Target: urease accessory protein UreE from Oceanobacillus

Target sequence: MIIERVITNIEQMSQEEIERRHKEKVYLESDDLMKRIQRVTTDHGKELGIRLKETRDLVAGDVLFMDENNMIIVDVLMDDLLIISPKSITEMGIIAHQLGNRHLPAQFEGNDMLVQYDYLVAELLDELQIPYRREDRKVKQGFRHIGHSHD

Starting minibinder sequence: MKKEDMTFDEMYNLPKEEFIAAFKAQAKAKGLDPDDPRVQRVAENGFHLARSGLKEKMKKKAKEFLS

All structures and outcomes here were computed predictions, and none was checked by experiment.

The first candidate changed H to L at position 48 and S to M at position 52, both in the binder's third helix. Its predicted affinity decreased relative to the starting design, which remained the reference. Binder H48 had packed against and hydrogen-bonded to target Y27, while S52 had only grazed target Y27, T41, T42 and D43. The candidate could not be placed reliably on the target, and the pair alone did not show which mutation was responsible.

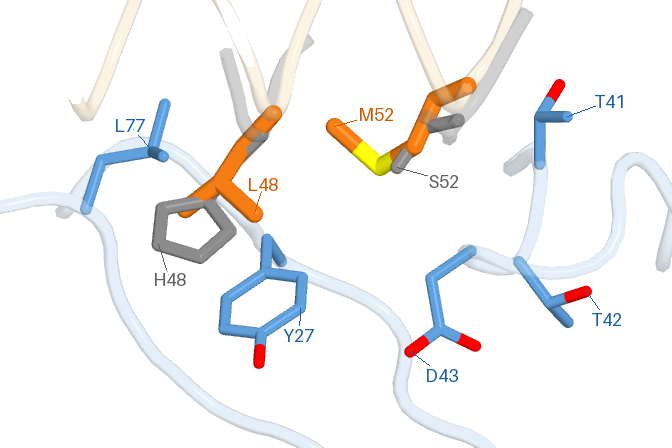
H to L at position 48 and S to M at position 52, with old side chains in gray, new ones in orange, and target Y27, T41, T42, D43 and L77 in blue. Throughout, dashed lines are the polar contacts of just the one model drawn; some don't hold up in repeat predictions, and the text doesn't count them.

When H to L at position 48 was made alone, predicted engagement of the target waned. No dependable binding pose emerged, so this mutation was enough to do harm. Leucine is hydrophobic but has neither the flat ring nor the polar nitrogens of histidine, and it may have been a poorer partner for target Y27.

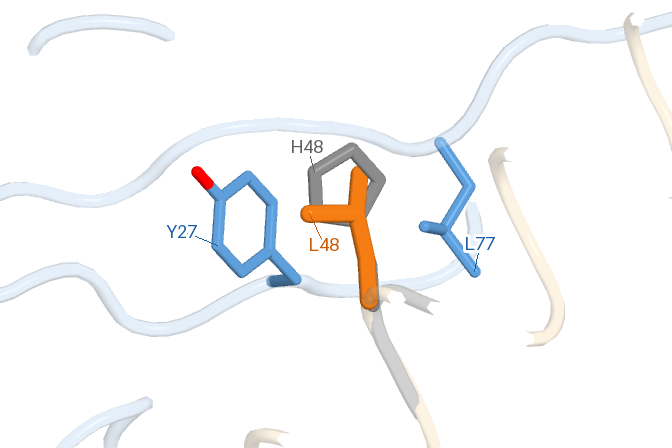
H to L at position 48, beside target Y27 and L77.

Next came S to M at position 52 alone, and the predicted call was essentially no change in binding. The longer, flexible methionine lay against target V26, Y27, T41, T42 and D43, a patch that serine had hardly reached. However, binder H48 lost its hydrogen bond to target Y27. The gain and loss may have offset each other, and the mutation was not kept.

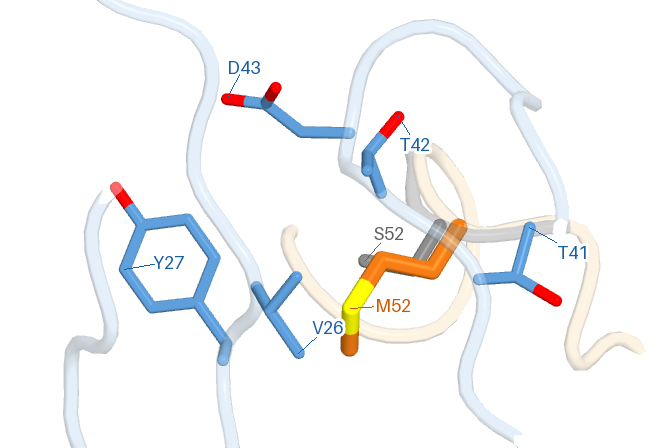
S to M at position 52, with target V26, Y27, T41, T42 and D43.

With P to V at position 37 and N to Q at position 45, both in the third helix, predicted binding weakened sharply. Binder P37 had only brushed target D136, whereas N45 had rested on target L77 and hydrogen-bonded to the backbone of M78. The candidate's placement was uncertain. Glutamine's extra carbon could have displaced the amide, or losing proline could have altered the helix, but the effects were not separable.

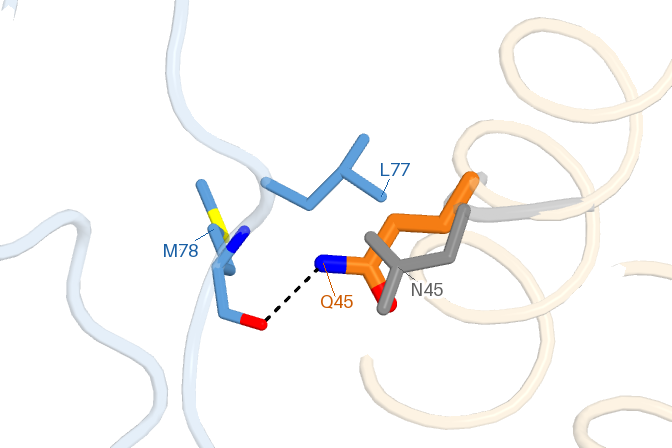
N to Q at position 45, near target L77 and M78.

The candidate carrying H to N at position 48 showed a large decrease in predicted affinity. It had no trustworthy pose to compare with histidine's contact on target Y27. Asparagine can donate and accept hydrogen bonds, so the result suggested that polarity alone could not replace the reach and shape of the ring.

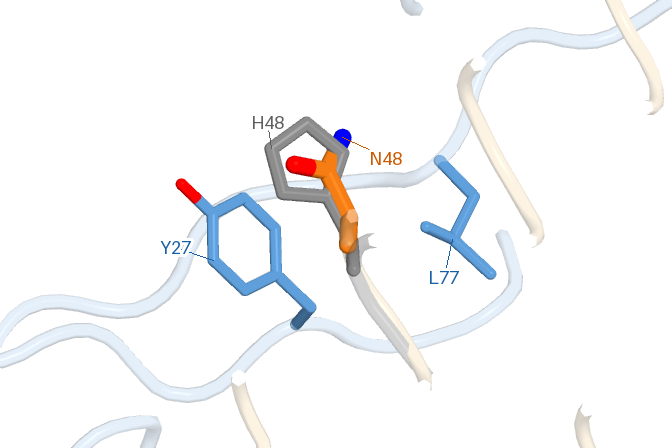
H to N at position 48, with target Y27 and L77.

After E to M at position 44 and N to F at position 45, modelled engagement waned greatly. These neighbors in the binder's third helix had both met a target loop, E44 touching M78 and N45 bonding to its backbone. No reliable complex was obtained. Phenylalanine's side chain cannot make that hydrogen bond, a plausible cause, although the mutation at position 44 could also have contributed.

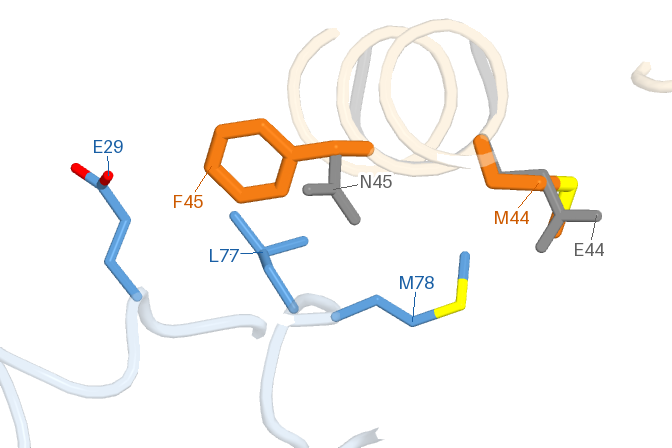
E to M at position 44 and N to F at position 45, laid onto the reference pose, with target E29, L77 and M78.

Another candidate combined R to K at position 38 with S to D at position 52. The predicted call was much weaker binding, with no settled pose. Binder R38, in the third helix, had lain against the like-charged target R134, and lysine preserved that charge. Aspartate would have brought a negative charge near target D43, so repulsion was one possible explanation, though neither mutation was tested alone.

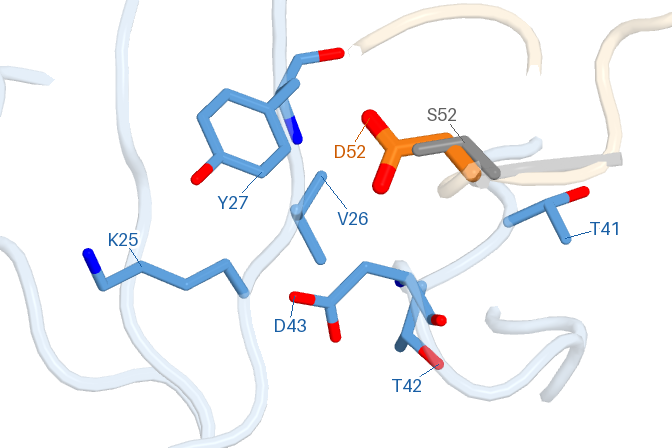
S to D at position 52, laid onto the reference pose, with target K25, V26, Y27, T41, T42 and D43.

With R to V at position 41, in the third helix, predicted binding improved, and this candidate became the reference. Arginine had touched target M78, D79, D80 and D136, forming salt bridges with D80 and D136. Valine kept only the packing on M78 and D136. Meanwhile, binder R38 traded its packing on target R134 for D80 and D136, gaining a salt bridge with D136. A smaller residue at position 41 apparently made room for R38 at the acidic patch. The gain came even though binder E44 lost contact with target M78 and binder H48 lost its hydrogen bond to Y27, suggesting that neither interaction was essential.

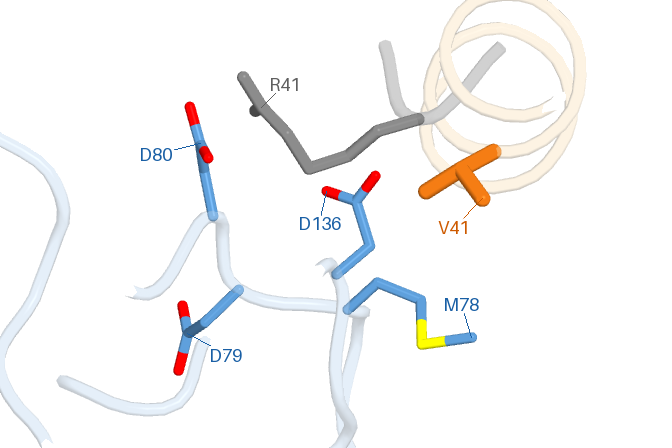
R to V at position 41, with target M78, D79, D80 and D136.

When S to M at position 52 was added to this reference, predicted affinity decreased steeply. Serine had made only glancing contact with target Y27, T41 and T42, and the methionine candidate could not be positioned with confidence. The contacts did not explain why a previously neutral mutation was so costly alongside binder V41.

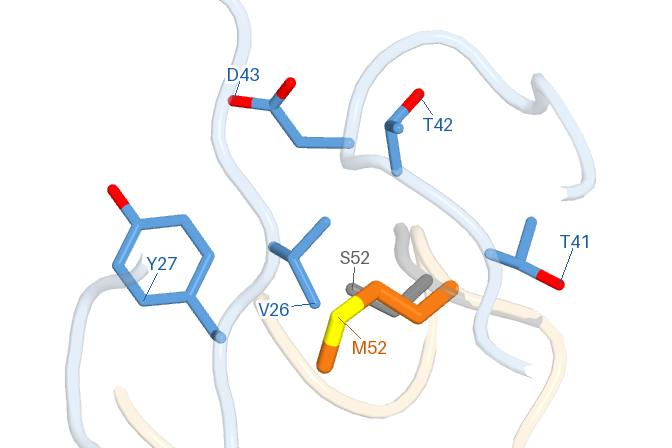
S to M at position 52, near target V26, Y27, T41, T42 and D43.

Following R to H at position 38 and V to A at position 41, predicted engagement intensified greatly, and both mutations entered the reference. Binder R38 had formed salt bridges with target D80 and D136 but remained close to the positive R134. Histidine still packed against both aspartates and hydrogen-bonded to D136. Alanine kept valine's contact with target D136 and lost the one with M78. A shorter, mostly neutral histidine may have served the acidic patch without repelling R134, but the credit belonged to the pair.

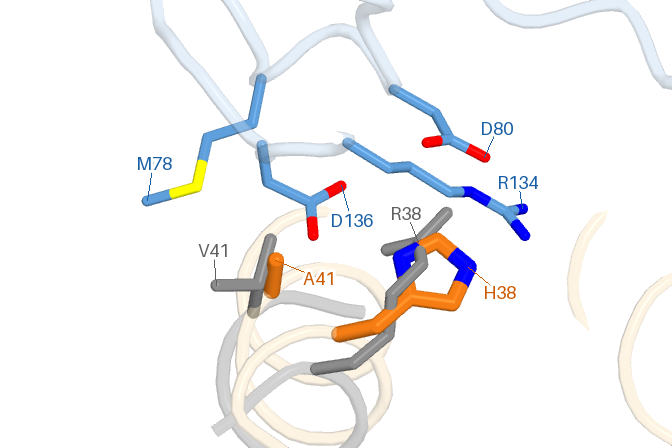
R to H at position 38 and V to A at position 41, with target M78, D80, R134 and D136.

For N to A at position 45, the predicted call was a large reduction in binding. In the reference, asparagine had packed against target L77 and M78 and hydrogen-bonded to the M78 backbone. Alanine gave no credible pose. This single mutation suggested that the amide, through its hydrogen bond, its packing or both, helped anchor the helix to the target loop.

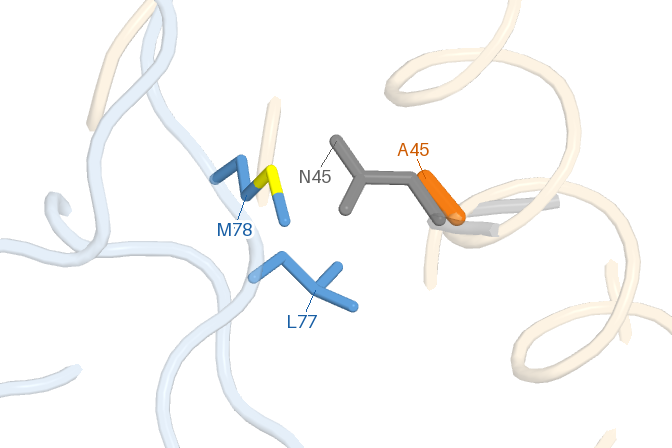
N to A at position 45, laid onto the reference pose, with target L77 and M78.

With H to D at position 48, predicted binding weakened severely, and the binder's placement became unreliable. In this reference, histidine had packed against target Y27 without a hydrogen bond, which pointed to the ring contact as its main contribution. A short, charged aspartate was probably a poor match for that aromatic surface.

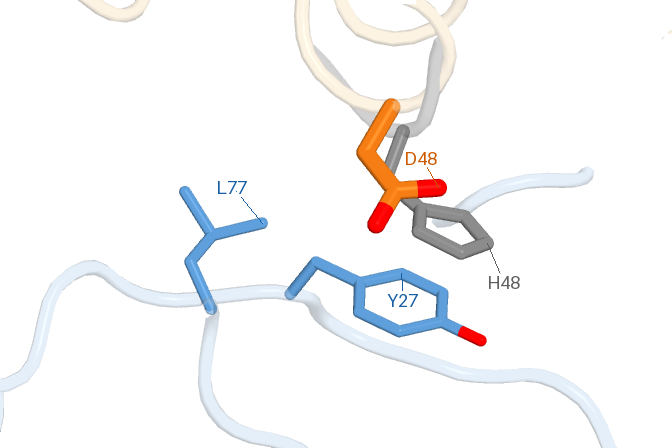
H to D at position 48, laid onto the reference pose, with target Y27 and L77.

The candidate with A to Y at position 41 had far lower predicted affinity. Alanine had sat against target D136, whereas tyrosine yielded no convincing arrangement of the two proteins. The bulky ring probably crowded the space near target M78 and D136, consistent with the earlier benefit of shortening arginine to valine.

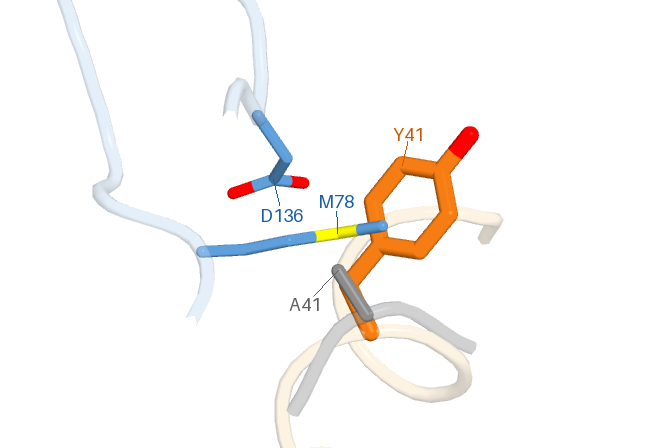
A to Y at position 41, beside target M78 and D136.

After A to E at position 41 and K to R at position 61, modelled engagement waned sharply, and the binder shifted on the target. Binder K61, in the fourth helix, had formed a salt bridge with target E29. R61 instead bridged to target D136, packed against D80 and hydrogen-bonded to the M78 backbone. Binder E41 only skimmed target M78, and H38 lost its hold on D80 and D136. Binder V42 and L54 gained contacts with target M78 and E29, respectively, while binder E64 came near the like-charged target D80. The acidic patch may have repelled glutamate, attracted arginine, or both, and the new contacts evidently did not compensate.

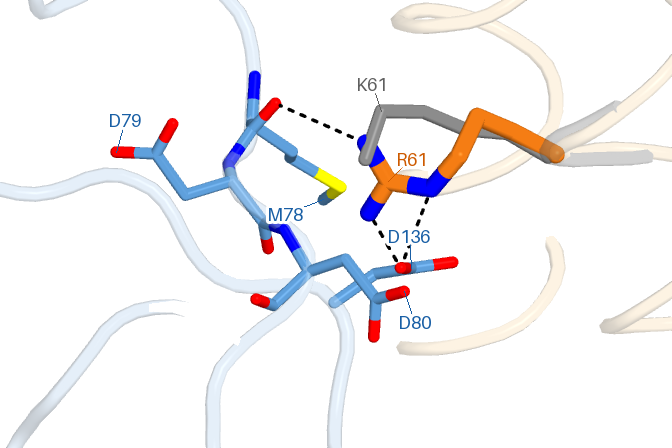
K to R at position 61, with the reference binder laid onto the new pose, near target M78, D79, D80 and D136.

The next mutation was N to L at position 45, and the predicted call was greatly reduced binding. No well-defined pose remained. Leucine is close to asparagine in size and might have suited the hydrophobic target L77 and M78, but its side chain cannot hydrogen-bond. This strengthened the inference that the bond to the M78 backbone mattered.

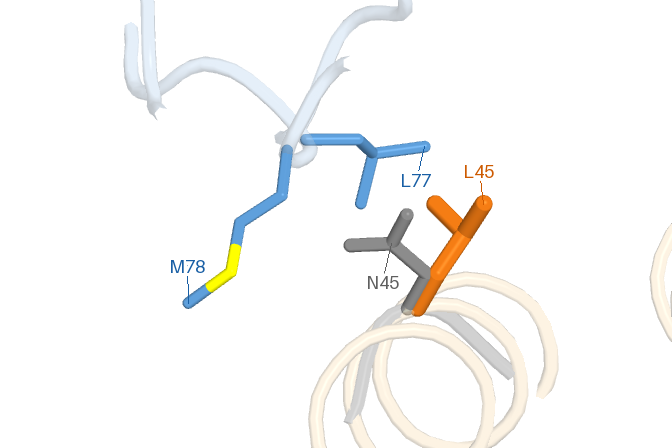
N to L at position 45, laid onto the reference pose, with target L77 and M78.

With N to S at position 45 and S to N at position 52, predicted binding weakened greatly, leaving the pose in doubt. Serine can hydrogen-bond but may have been too short to reach the backbone of target M78. A cost from asparagine at position 52, where serine had lightly touched the patch around target Y27 and D43, could not be excluded.

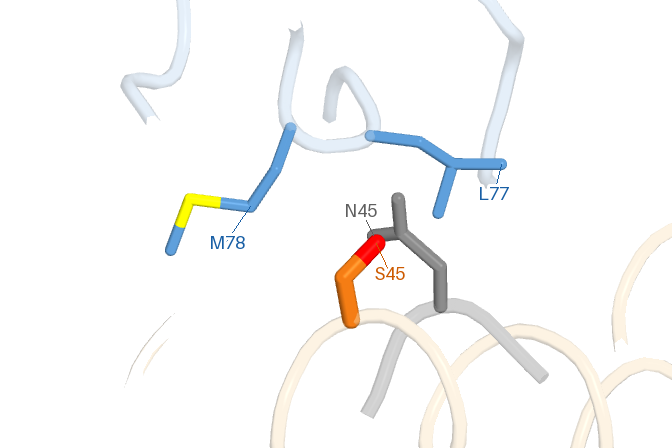
N to S at position 45, near target L77 and M78.

When S to M at position 52 was made in the reference carrying H38 and A41, predicted affinity increased, and the mutation was kept. Methionine replaced serine's marginal contacts with packing across target V26, Y27, T41, T42 and D43, and binder A41 gained contact with target M78. Since the same mutation had been neutral in one background and very harmful in another, its benefit probably depended on how the rest of the helix was seated.

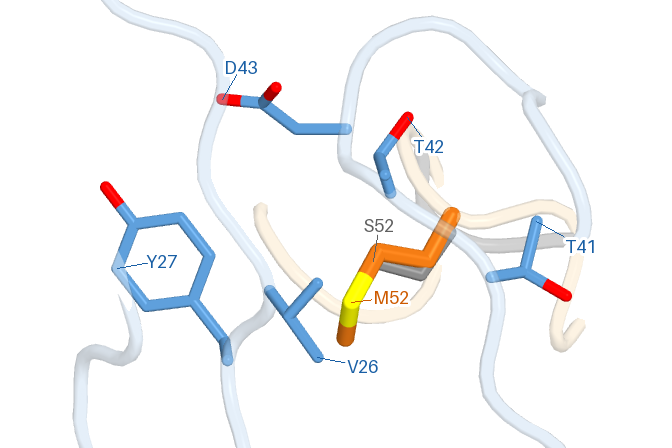
S to M at position 52, beside target V26, Y27, T41, T42 and D43.

That candidate was the best overall, with a confidently modelled interface and far better predicted binding than the start. It carried R to H at position 38, R to A at position 41 (by way of valine) and S to M at position 52.

Final sequence: MKKEDMTFDEMYNLPKEEFIAAFKAQAKAKGLDPDDPHVQAVAENGFHLARMGLKEKMKKKAKEFLS

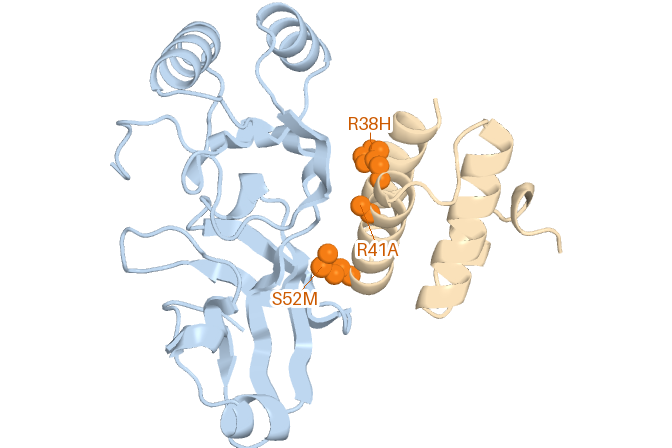
The whole final complex, with the target in pale blue, the binder in pale orange and the side chains that differ from the start as orange spheres.

Against this target, the predictions favored a binder whose third helix ran from the acidic D80 and D136, past the L77 and M78 loop, to the surface around Y27. Two binder residues tolerated none of the replacements tried: N45, whose amide bonded to the target M78 backbone, and H48, whose ring lay against target Y27. At the acidic end, the preferred combination was a hydrogen-bonding histidine at position 38 with a small alanine at position 41, even though arginines there had offered salt bridges. At the other end, a long, hydrophobic methionine at position 52 helped only once that pair was present.

The favored interface also included binder L49 on target L77, binder R51 on target D43, and salt bridges from binder K57 and K61 to target E29, though none of these was tested by a single mutation. The predictions argued against a bulky residue at position 41, removing the amide at position 45 and losing the ring at position 48. Less firmly, because they appeared only in paired mutations, they disfavored acidic residues at positions 41 and 52, both of which faced target aspartates.